Let's begin with the surface our binder covers. It has two neighbouring tryptophans, strands carrying a pair of aspartates, a helix where a phenylalanine sits among more acidic residues, and a loop offering a tyrosine and two threonines. This patch belongs to the tail length tape-measure protein from Caudoviricetes, and our sequence may be just one domain of it.

Here is the target: MTEYKDLKMKYTENDIKEGTKLRCTKTIPEWWQLGKVYTVSLNDGILQITDDNGDGAYTDFMLDCLNGNYTTLSFEIVEE

And here is the starting nanobody: QVQLQESGGGLVEAGGSLRLSCLGSGLNSRYGKMGWFRQAPGKEREFVASIMLSTGRPNYADSVKGRFTISRDNAKNTVYLQMSSLKPEDTAVYYCAGPDSLMDLVWGQGTQVTVSS

The two are predicted to dock like this:
């Protein structure tokens, strides 16, 4: 059930653009809040989400969170 | 493998200062944050401070703002916590923690800080 879904779905850079909204679905670190929506911004030509301390996290980090590659931090794309 | 090694704990009088060090290797270089946490007996572990390794930008818990300073020396893979104006309520085991390449939090062994009045 879940394994088949995971094998077929991988987000890529093409799935992330300025304005994309990511909801945090799992967190342990103090820098992201469970359930909070973070919006992708374009800063000096670089896409990022900004954590609660004002620090940027970039496309490769966002993809790892979306694709389930981290055990302590995950996000999902949400529609506006 | 991420390995974290704390040092610098000890006994200090109230109002005193202490500097903790955390030697770390293998931390996630792309979102490389490192934090200090503490746990007093009978309490849950609480956040103290963190630093973004790429920028040096710090963040502090309200209870330590203005008294503690976190800093880094990337060439030595070391993060420091300078503690000043120490109070008995700062007594705890202090842990450093940082994410590995998979963003799993790795914890050091802990170093005891005891502040006597």
């Amino acid at each position: 059930m879940t394994e088949y879904k995971d094998l077929k779905m991988k987000y890529t850079e093409n799935d992330i653009k300025e304005g994309t909204k990511l909801r945090c679905t799992k967190t342990i670190p103090e820098w992201w809040q469970l359930g909070k929506v973070y919006t992708v911004s374009l800063n000096d030509g670089i896409l990022q989400i900004t954590d609660d301390n004002g620090d940027g996290a970039y496309t490769d980090f966002m993809l790892d969170c979306l694709n389930g590659n981290y055990t302590t931090l995950s996000f999902e794309i949400v529609e506006e | 493998q991420v390995q974290l090694q704390e040092s610098g704990g000890g006994l200090v009088e109230a109002g005193g200062s202490l500097r903790l060090s955390c030697l770390g290797s293998g931390l996630n270089s792309r979102y490389g944050k490192m934090g200090w946490f503490r746990q007093a007996p009978g309490k849950e572990r609480e956040f103290v401070a963190s630093i973004m390794l790429s920028t040096g930008r710090p963040n502090y818990a309200d209870s330590v703002k203005g008294r503690f300073t976190i800093s880094r020396d990337n060439a030595k893979n070391t993060v420091y916590l300078q503690m000043s104006s120490l109070k008995p309520e700062d007594t705890a085991v202090y842990y450093c923690a940082g994410p590995d390449s998979l963003m799993d939090l790795v914890w050091g062994q802990g170093t005891q800080v005891t502040v006597s009045s």

Every structure and binding effect we discuss is inferred by computation rather than observed. Residues are numbered sequentially along each chain, without an antibody scheme. Each design is made from the best one so far, which I call the baseline, and its edits carry forward only if it does better.

## Design 1: Y31F/S50L

Applied to the starting binder, Y31F/S50L is predicted to be highly detrimental to binding. Binder Y31, in CDR1, lies against target W31, W32, A57 and F61, and hydrogen-bonds to target W32 and D51. Binder S50, in CDR2, hydrogen-bonds to target W31. Both edits remove a hydroxyl, which may explain the loss, but the variant cannot be placed reliably.

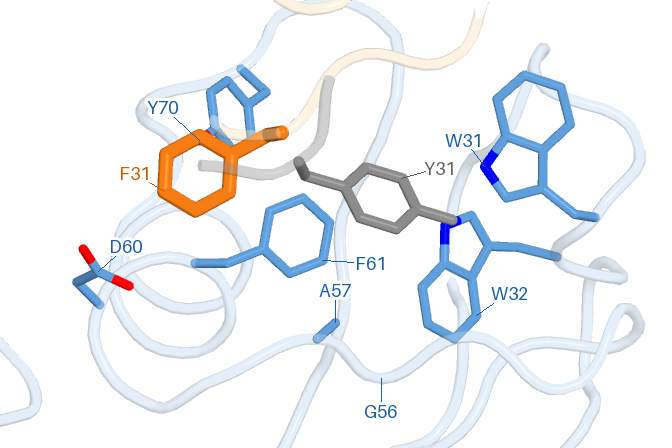
Y31F near target W31, W32 and F61, with the old side chain in gray, the new one in orange and target residues in blue. In every panel, a dashed line is a polar contact in that particular model; the text follows the consensus of the predictions, so the two can differ.

## Design 2: R30Y/M103D

According to the prediction, R30Y/M103D binds far worse than the baseline. Binder R30, in CDR1, touches target D60, while M103, in CDR3, nestles among target F61, Y70 and L73. The new pose is uncertain. Putting a charge in that hydrophobic cluster is probably costly, though losing the arginine could also matter.

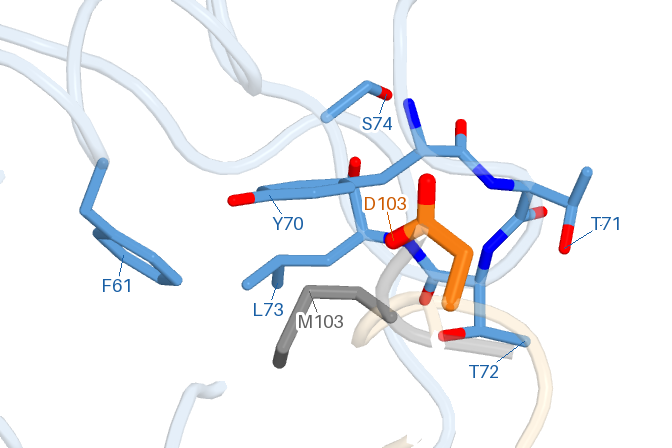
M103D, overlaid on the baseline pose, near target F61, Y70 and L73.

## Design 3: N59Y/L102Y

The computation places N59Y/L102Y below the baseline. Binder N59, in CDR2, hydrogen-bonds to target N53, and L102, in CDR3, only grazes target N69, Y70 and T71. Either new ring might be too bulky, but we have no dependable pose to check.

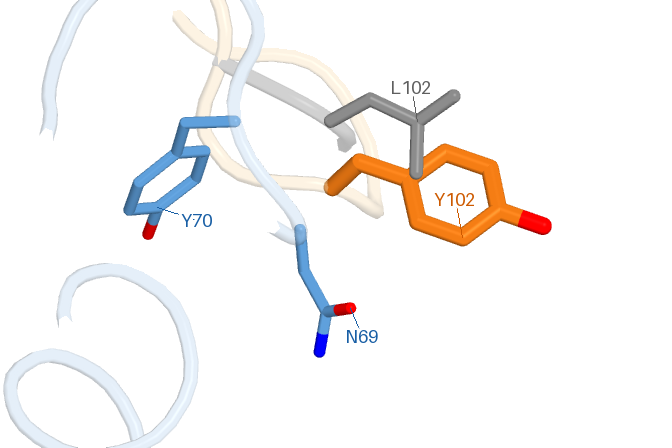
L102Y beside target N69 and Y70.

## Design 4: Y31N/L102S

On this prediction, Y31N/L102S would make binding much weaker. Both side chains become small and polar, and no clear binding mode emerges. Losing the ring that rests on the target's tryptophans is a plausible cause, although the two edits cannot be separated.

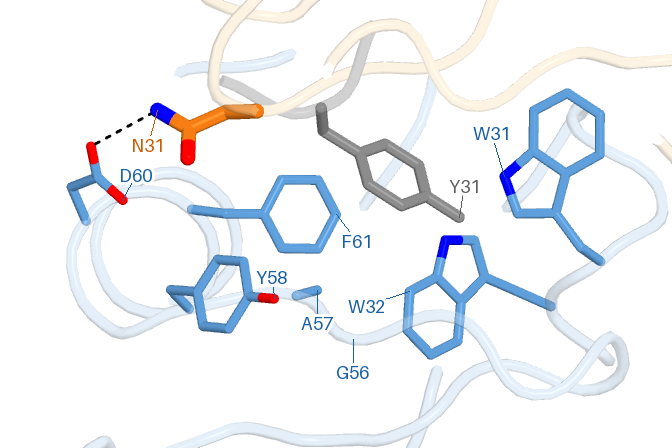
Y31N near target W31, W32, A57 and F61.

## Design 5: Y31L

In the model, Y31L seems to hurt badly. The complex is again poorly defined, but now a single edit is responsible. Leucine is hydrophobic, yet it has neither a flat ring nor a hydroxyl, so hydrophobicity alone appears insufficient beside target W32 and D51.

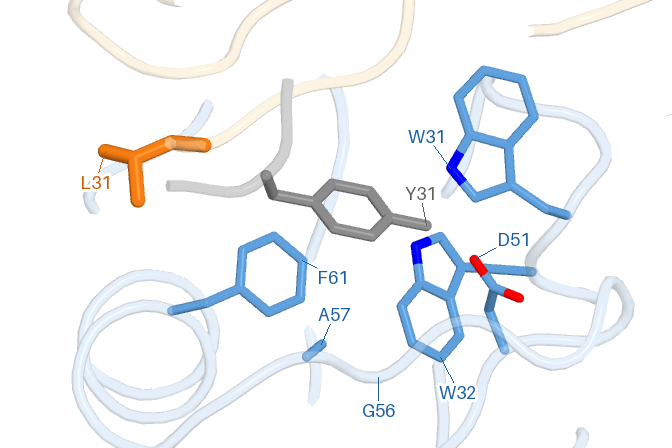
Y31L among target W31, W32, D51 and F61.

## Design 6: R57Y

R57Y is predicted to be detrimental to binding. Binder R57, in CDR2, forms a salt bridge with target D55 and hydrogen-bonds to the backbone of target N53 and G54. The variant has no reliable pose, but tyrosine presumably cannot replace arginine's charge and multiple hydrogen-bond donors.

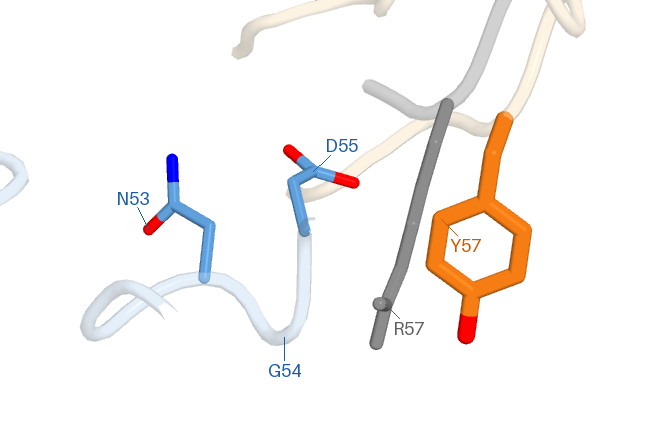
R57Y beside target N53, G54 and D55.

## Design 7: R30K/D104N

According to the prediction, R30K/D104N binds far better than the baseline. Binder K30 keeps arginine's contact with target D60, and adds packing against F61 and a salt bridge to D64 on the same helix. In CDR3, binder D104 simply rests against target T71, whereas N104 hydrogen-bonds to it. A contact between framework F47 and target E30 disappears.

Lysine may fit the helix better, and removing a negative charge may suit this acidic surface. We cannot divide the credit, and both edits enter the new baseline.

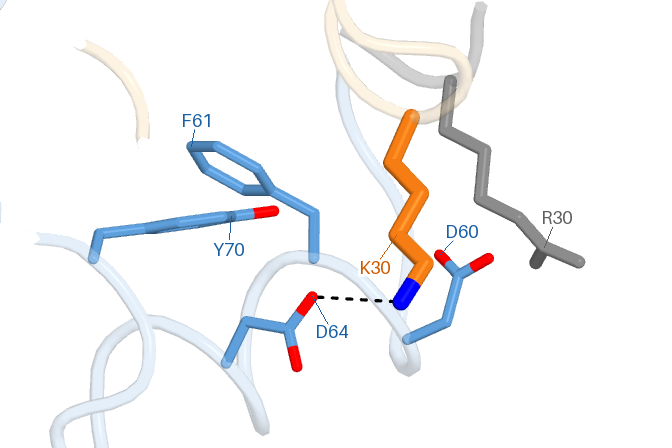
R30K near target D60, F61 and D64.

## Design 8: K33Y/M103V

Modelling puts K33Y/M103V far below our new baseline. Binder K33, in CDR1, lies against target W31 and forms salt bridges with target D51 and D55, while binder M103 reaches target Y70. Tyrosine gives up the charge and valine shortens the reach. Either could explain why no convincing complex is found.

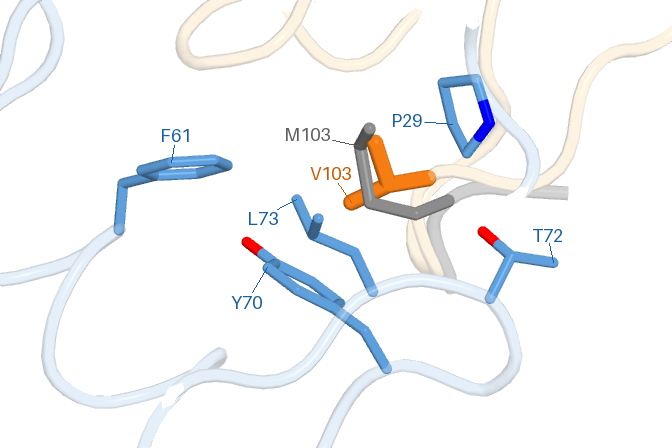
M103V, overlaid on the baseline pose, near target F61, Y70 and L73.

## Design 9: S54T/L105Y

On this prediction, S54T/L105Y would weaken binding. Binder position 54, in CDR2, makes no lasting target contact as serine or threonine. In CDR3, L105 sits against target W31, which the tyrosine only brushes. That looser packing may contribute.

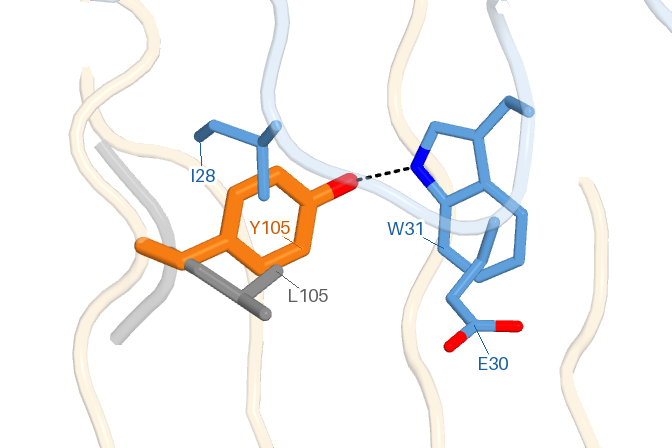
L105Y near target I28, E30 and W31.

## Design 10: S29P/L105Y

S29P/L105Y seems to hurt predicted binding severely. Binder position 29, in CDR1, has no stable target contact before or after. Y105 keeps leucine's packing against target W31, hydrogen-bonds to it and also reaches target P29, so the contacts don't explain the loss. The new proline might distort CDR1, but that is a guess.

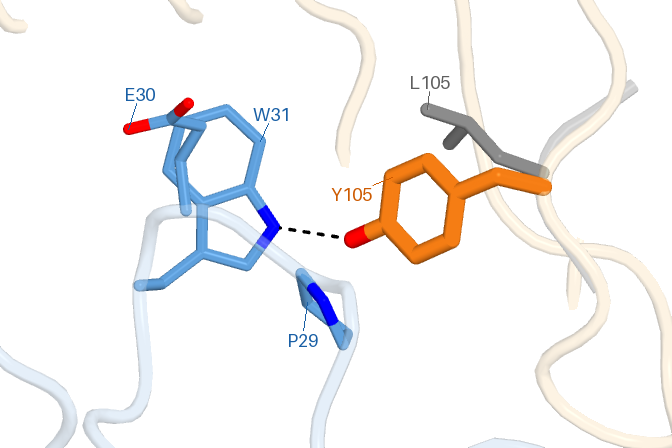
L105Y beside target P29, E30 and W31.

## Design 11: R57Q/L102E

Applied to this binder, R57Q/L102E is predicted to be very damaging. Glutamine cannot keep R57's salt bridge with target D55. In this baseline, binder L102 lies against target T71 and hydrogen-bonds to it through its backbone. The variant's placement is unclear, but both edits make the binder more negative, which probably suits an acidic target poorly.

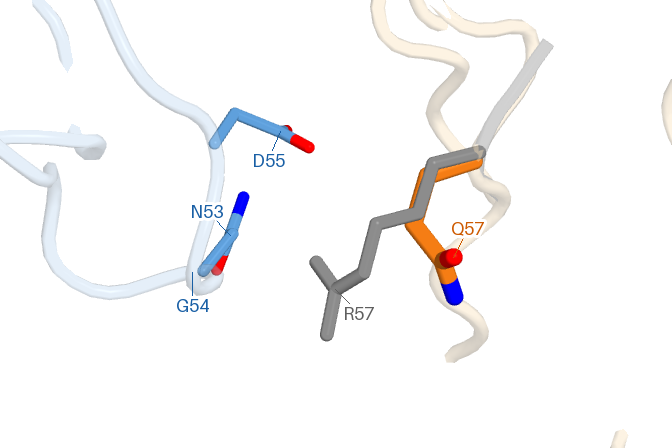
R57Q, overlaid on the baseline pose, beside target N53, G54 and D55.

## Design 12: L105Y

According to the prediction, L105Y alone binds far worse than the baseline. Tyrosine touches target W31 as leucine does, but contacts shift elsewhere. Binder F47 regains target E30, while binder K30 loses target F61 and binder Y31 loses target W31. The larger ring may be nudging CDR1 out of its seat.

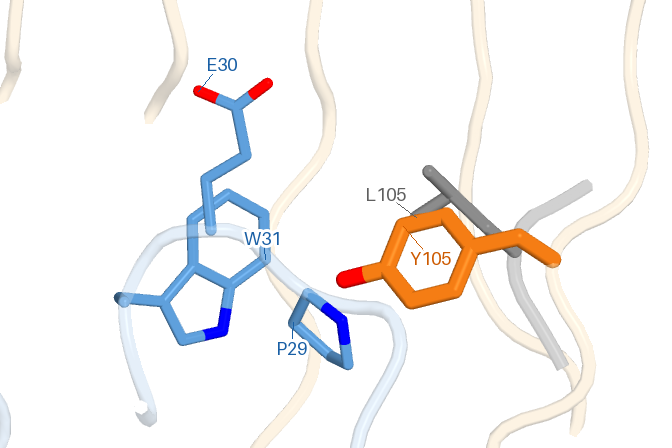
L105Y with target P29, E30 and W31.

## Design 13: G32P

The computation places G32P above the baseline. Neither glycine nor proline makes a persistent target contact here, so contacts offer no explanation. But notice that this CDR1 position lies between binder Y31 and K33. Replacing flexible glycine with rigid proline may hold those neighbours ready to bind. G32P joins R30K/D104N in the baseline.

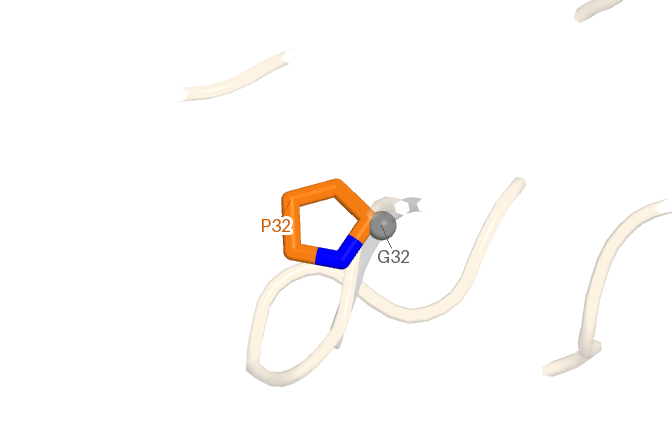
G32P, with no target residue close enough to be drawn.

## Design 14: L105Y

On this prediction, L105Y would leave binding about the same, now that P32 is present. Y105 keeps the packing against target W31, adding a hydrogen bond to it and a contact with target P29. Binder F47 and S50 also meet that tryptophan, and binder K33 trades its packing against target D55 for a hydrogen bond to target N53.

The edit's cost apparently depends on the rest of the binder. Still, the extra contacts bring no clear gain, so L105 stays.

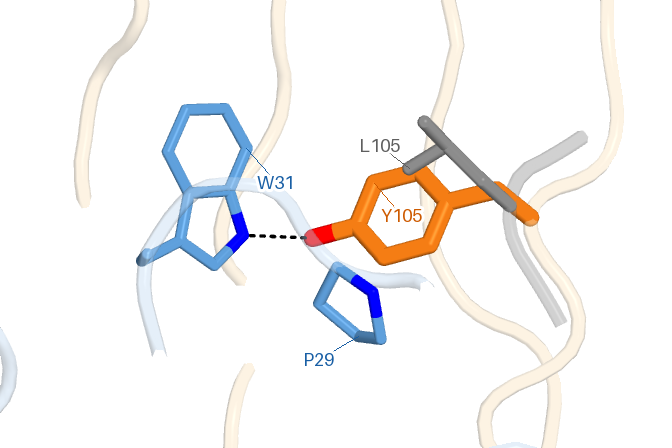
L105Y next to target P29 and W31.

## Design 15: L102N

In the model, L102N seems to hurt a great deal. Both residues make the same backbone-to-backbone hydrogen bond with target T71, which leaves the drop unexplained. Perhaps leucine helps shape CDR3 in a way that polar asparagine cannot.

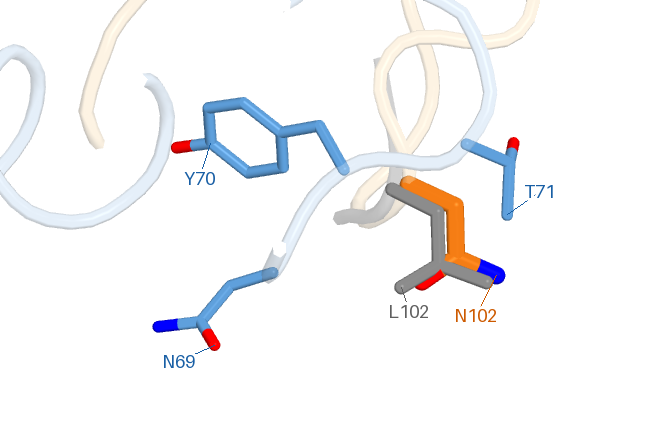
L102N beside target N69, Y70 and T71.

## Design 16: Y31F/L102Y

Y31F/L102Y is predicted to be detrimental to binding. Binder F31 still lies against target W31, W32 and F61, and also touches target A57 and D51, but the hydrogen bonds to W32 and D51 are gone. Binder Y102 keeps the backbone pairing with target T71, and both it and N104 add a hydrogen bond there, while binder L105 loses target W31. The missing hydroxyl at position 31 is a reasonable suspect, though this pair doesn't isolate it.

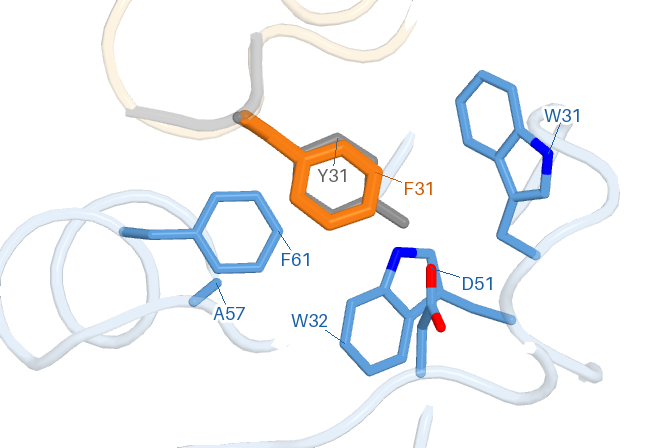
Y31F among target W31, W32, D51, A57 and F61.

## Design 17: Y31W/L102G

According to the prediction, Y31W/L102G binds far worse than the baseline. Tryptophan is bulkier than tyrosine and lacks its hydroxyl for target W32 and D51, while glycine may loosen the backbone that pairs with target T71. Without a trustworthy pose, both remain conjectures.

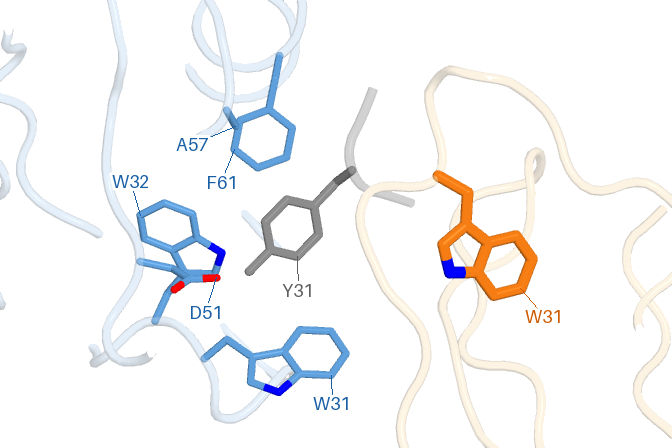
Binder edit Y31W, overlaid on the baseline pose, near target W31, W32, D51 and F61.

## What this target asks of a binder

The best design overall carries R30K/G32P/D104N. It is predicted to bind far better than the starting nanobody, and its interface is modelled with confidence.

Here is its sequence: QVQLQESGGGLVEAGGSLRLSCLGSGLNSKYPKMGWFRQAPGKEREFVASIMLSTGRPNYADSVKGRFTISRDNAKNTVYLQMSSLKPEDTAVYYCAGPDSLMNLVWGQGTQVTVSS

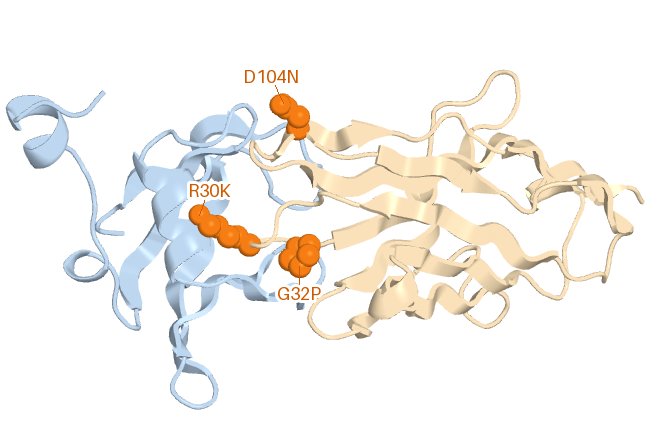
The whole final complex, with the target in pale blue, the binder in pale orange and the side chains changed by R30K/G32P/D104N as orange spheres.

So what do the predictions favor? In CDR1, they favor tyrosine at binder position 31, with a ring for the target's aromatic cluster and a hydroxyl for target W32 and D51. Next to it they prefer proline to glycine at 32, possibly for its rigidity. They also favor positive charges facing the target's aspartates: binder K30 at D64, K33 at D51 and D55, and R57 at D55.

In CDR3, they favor leucine at 102, its backbone paired with target T71, and a long hydrophobic side chain at 103 against target Y70 and L73. Neutral asparagine at 104 is favored together with K30, and leucine at 105 is enough against target W31.

The predictions argue against replacing binder Y31, removing those positive charges, adding acidic residues to CDR3, or putting a small polar residue at 102. Tyrosine at 105 is neutral at best, even when it makes more contacts.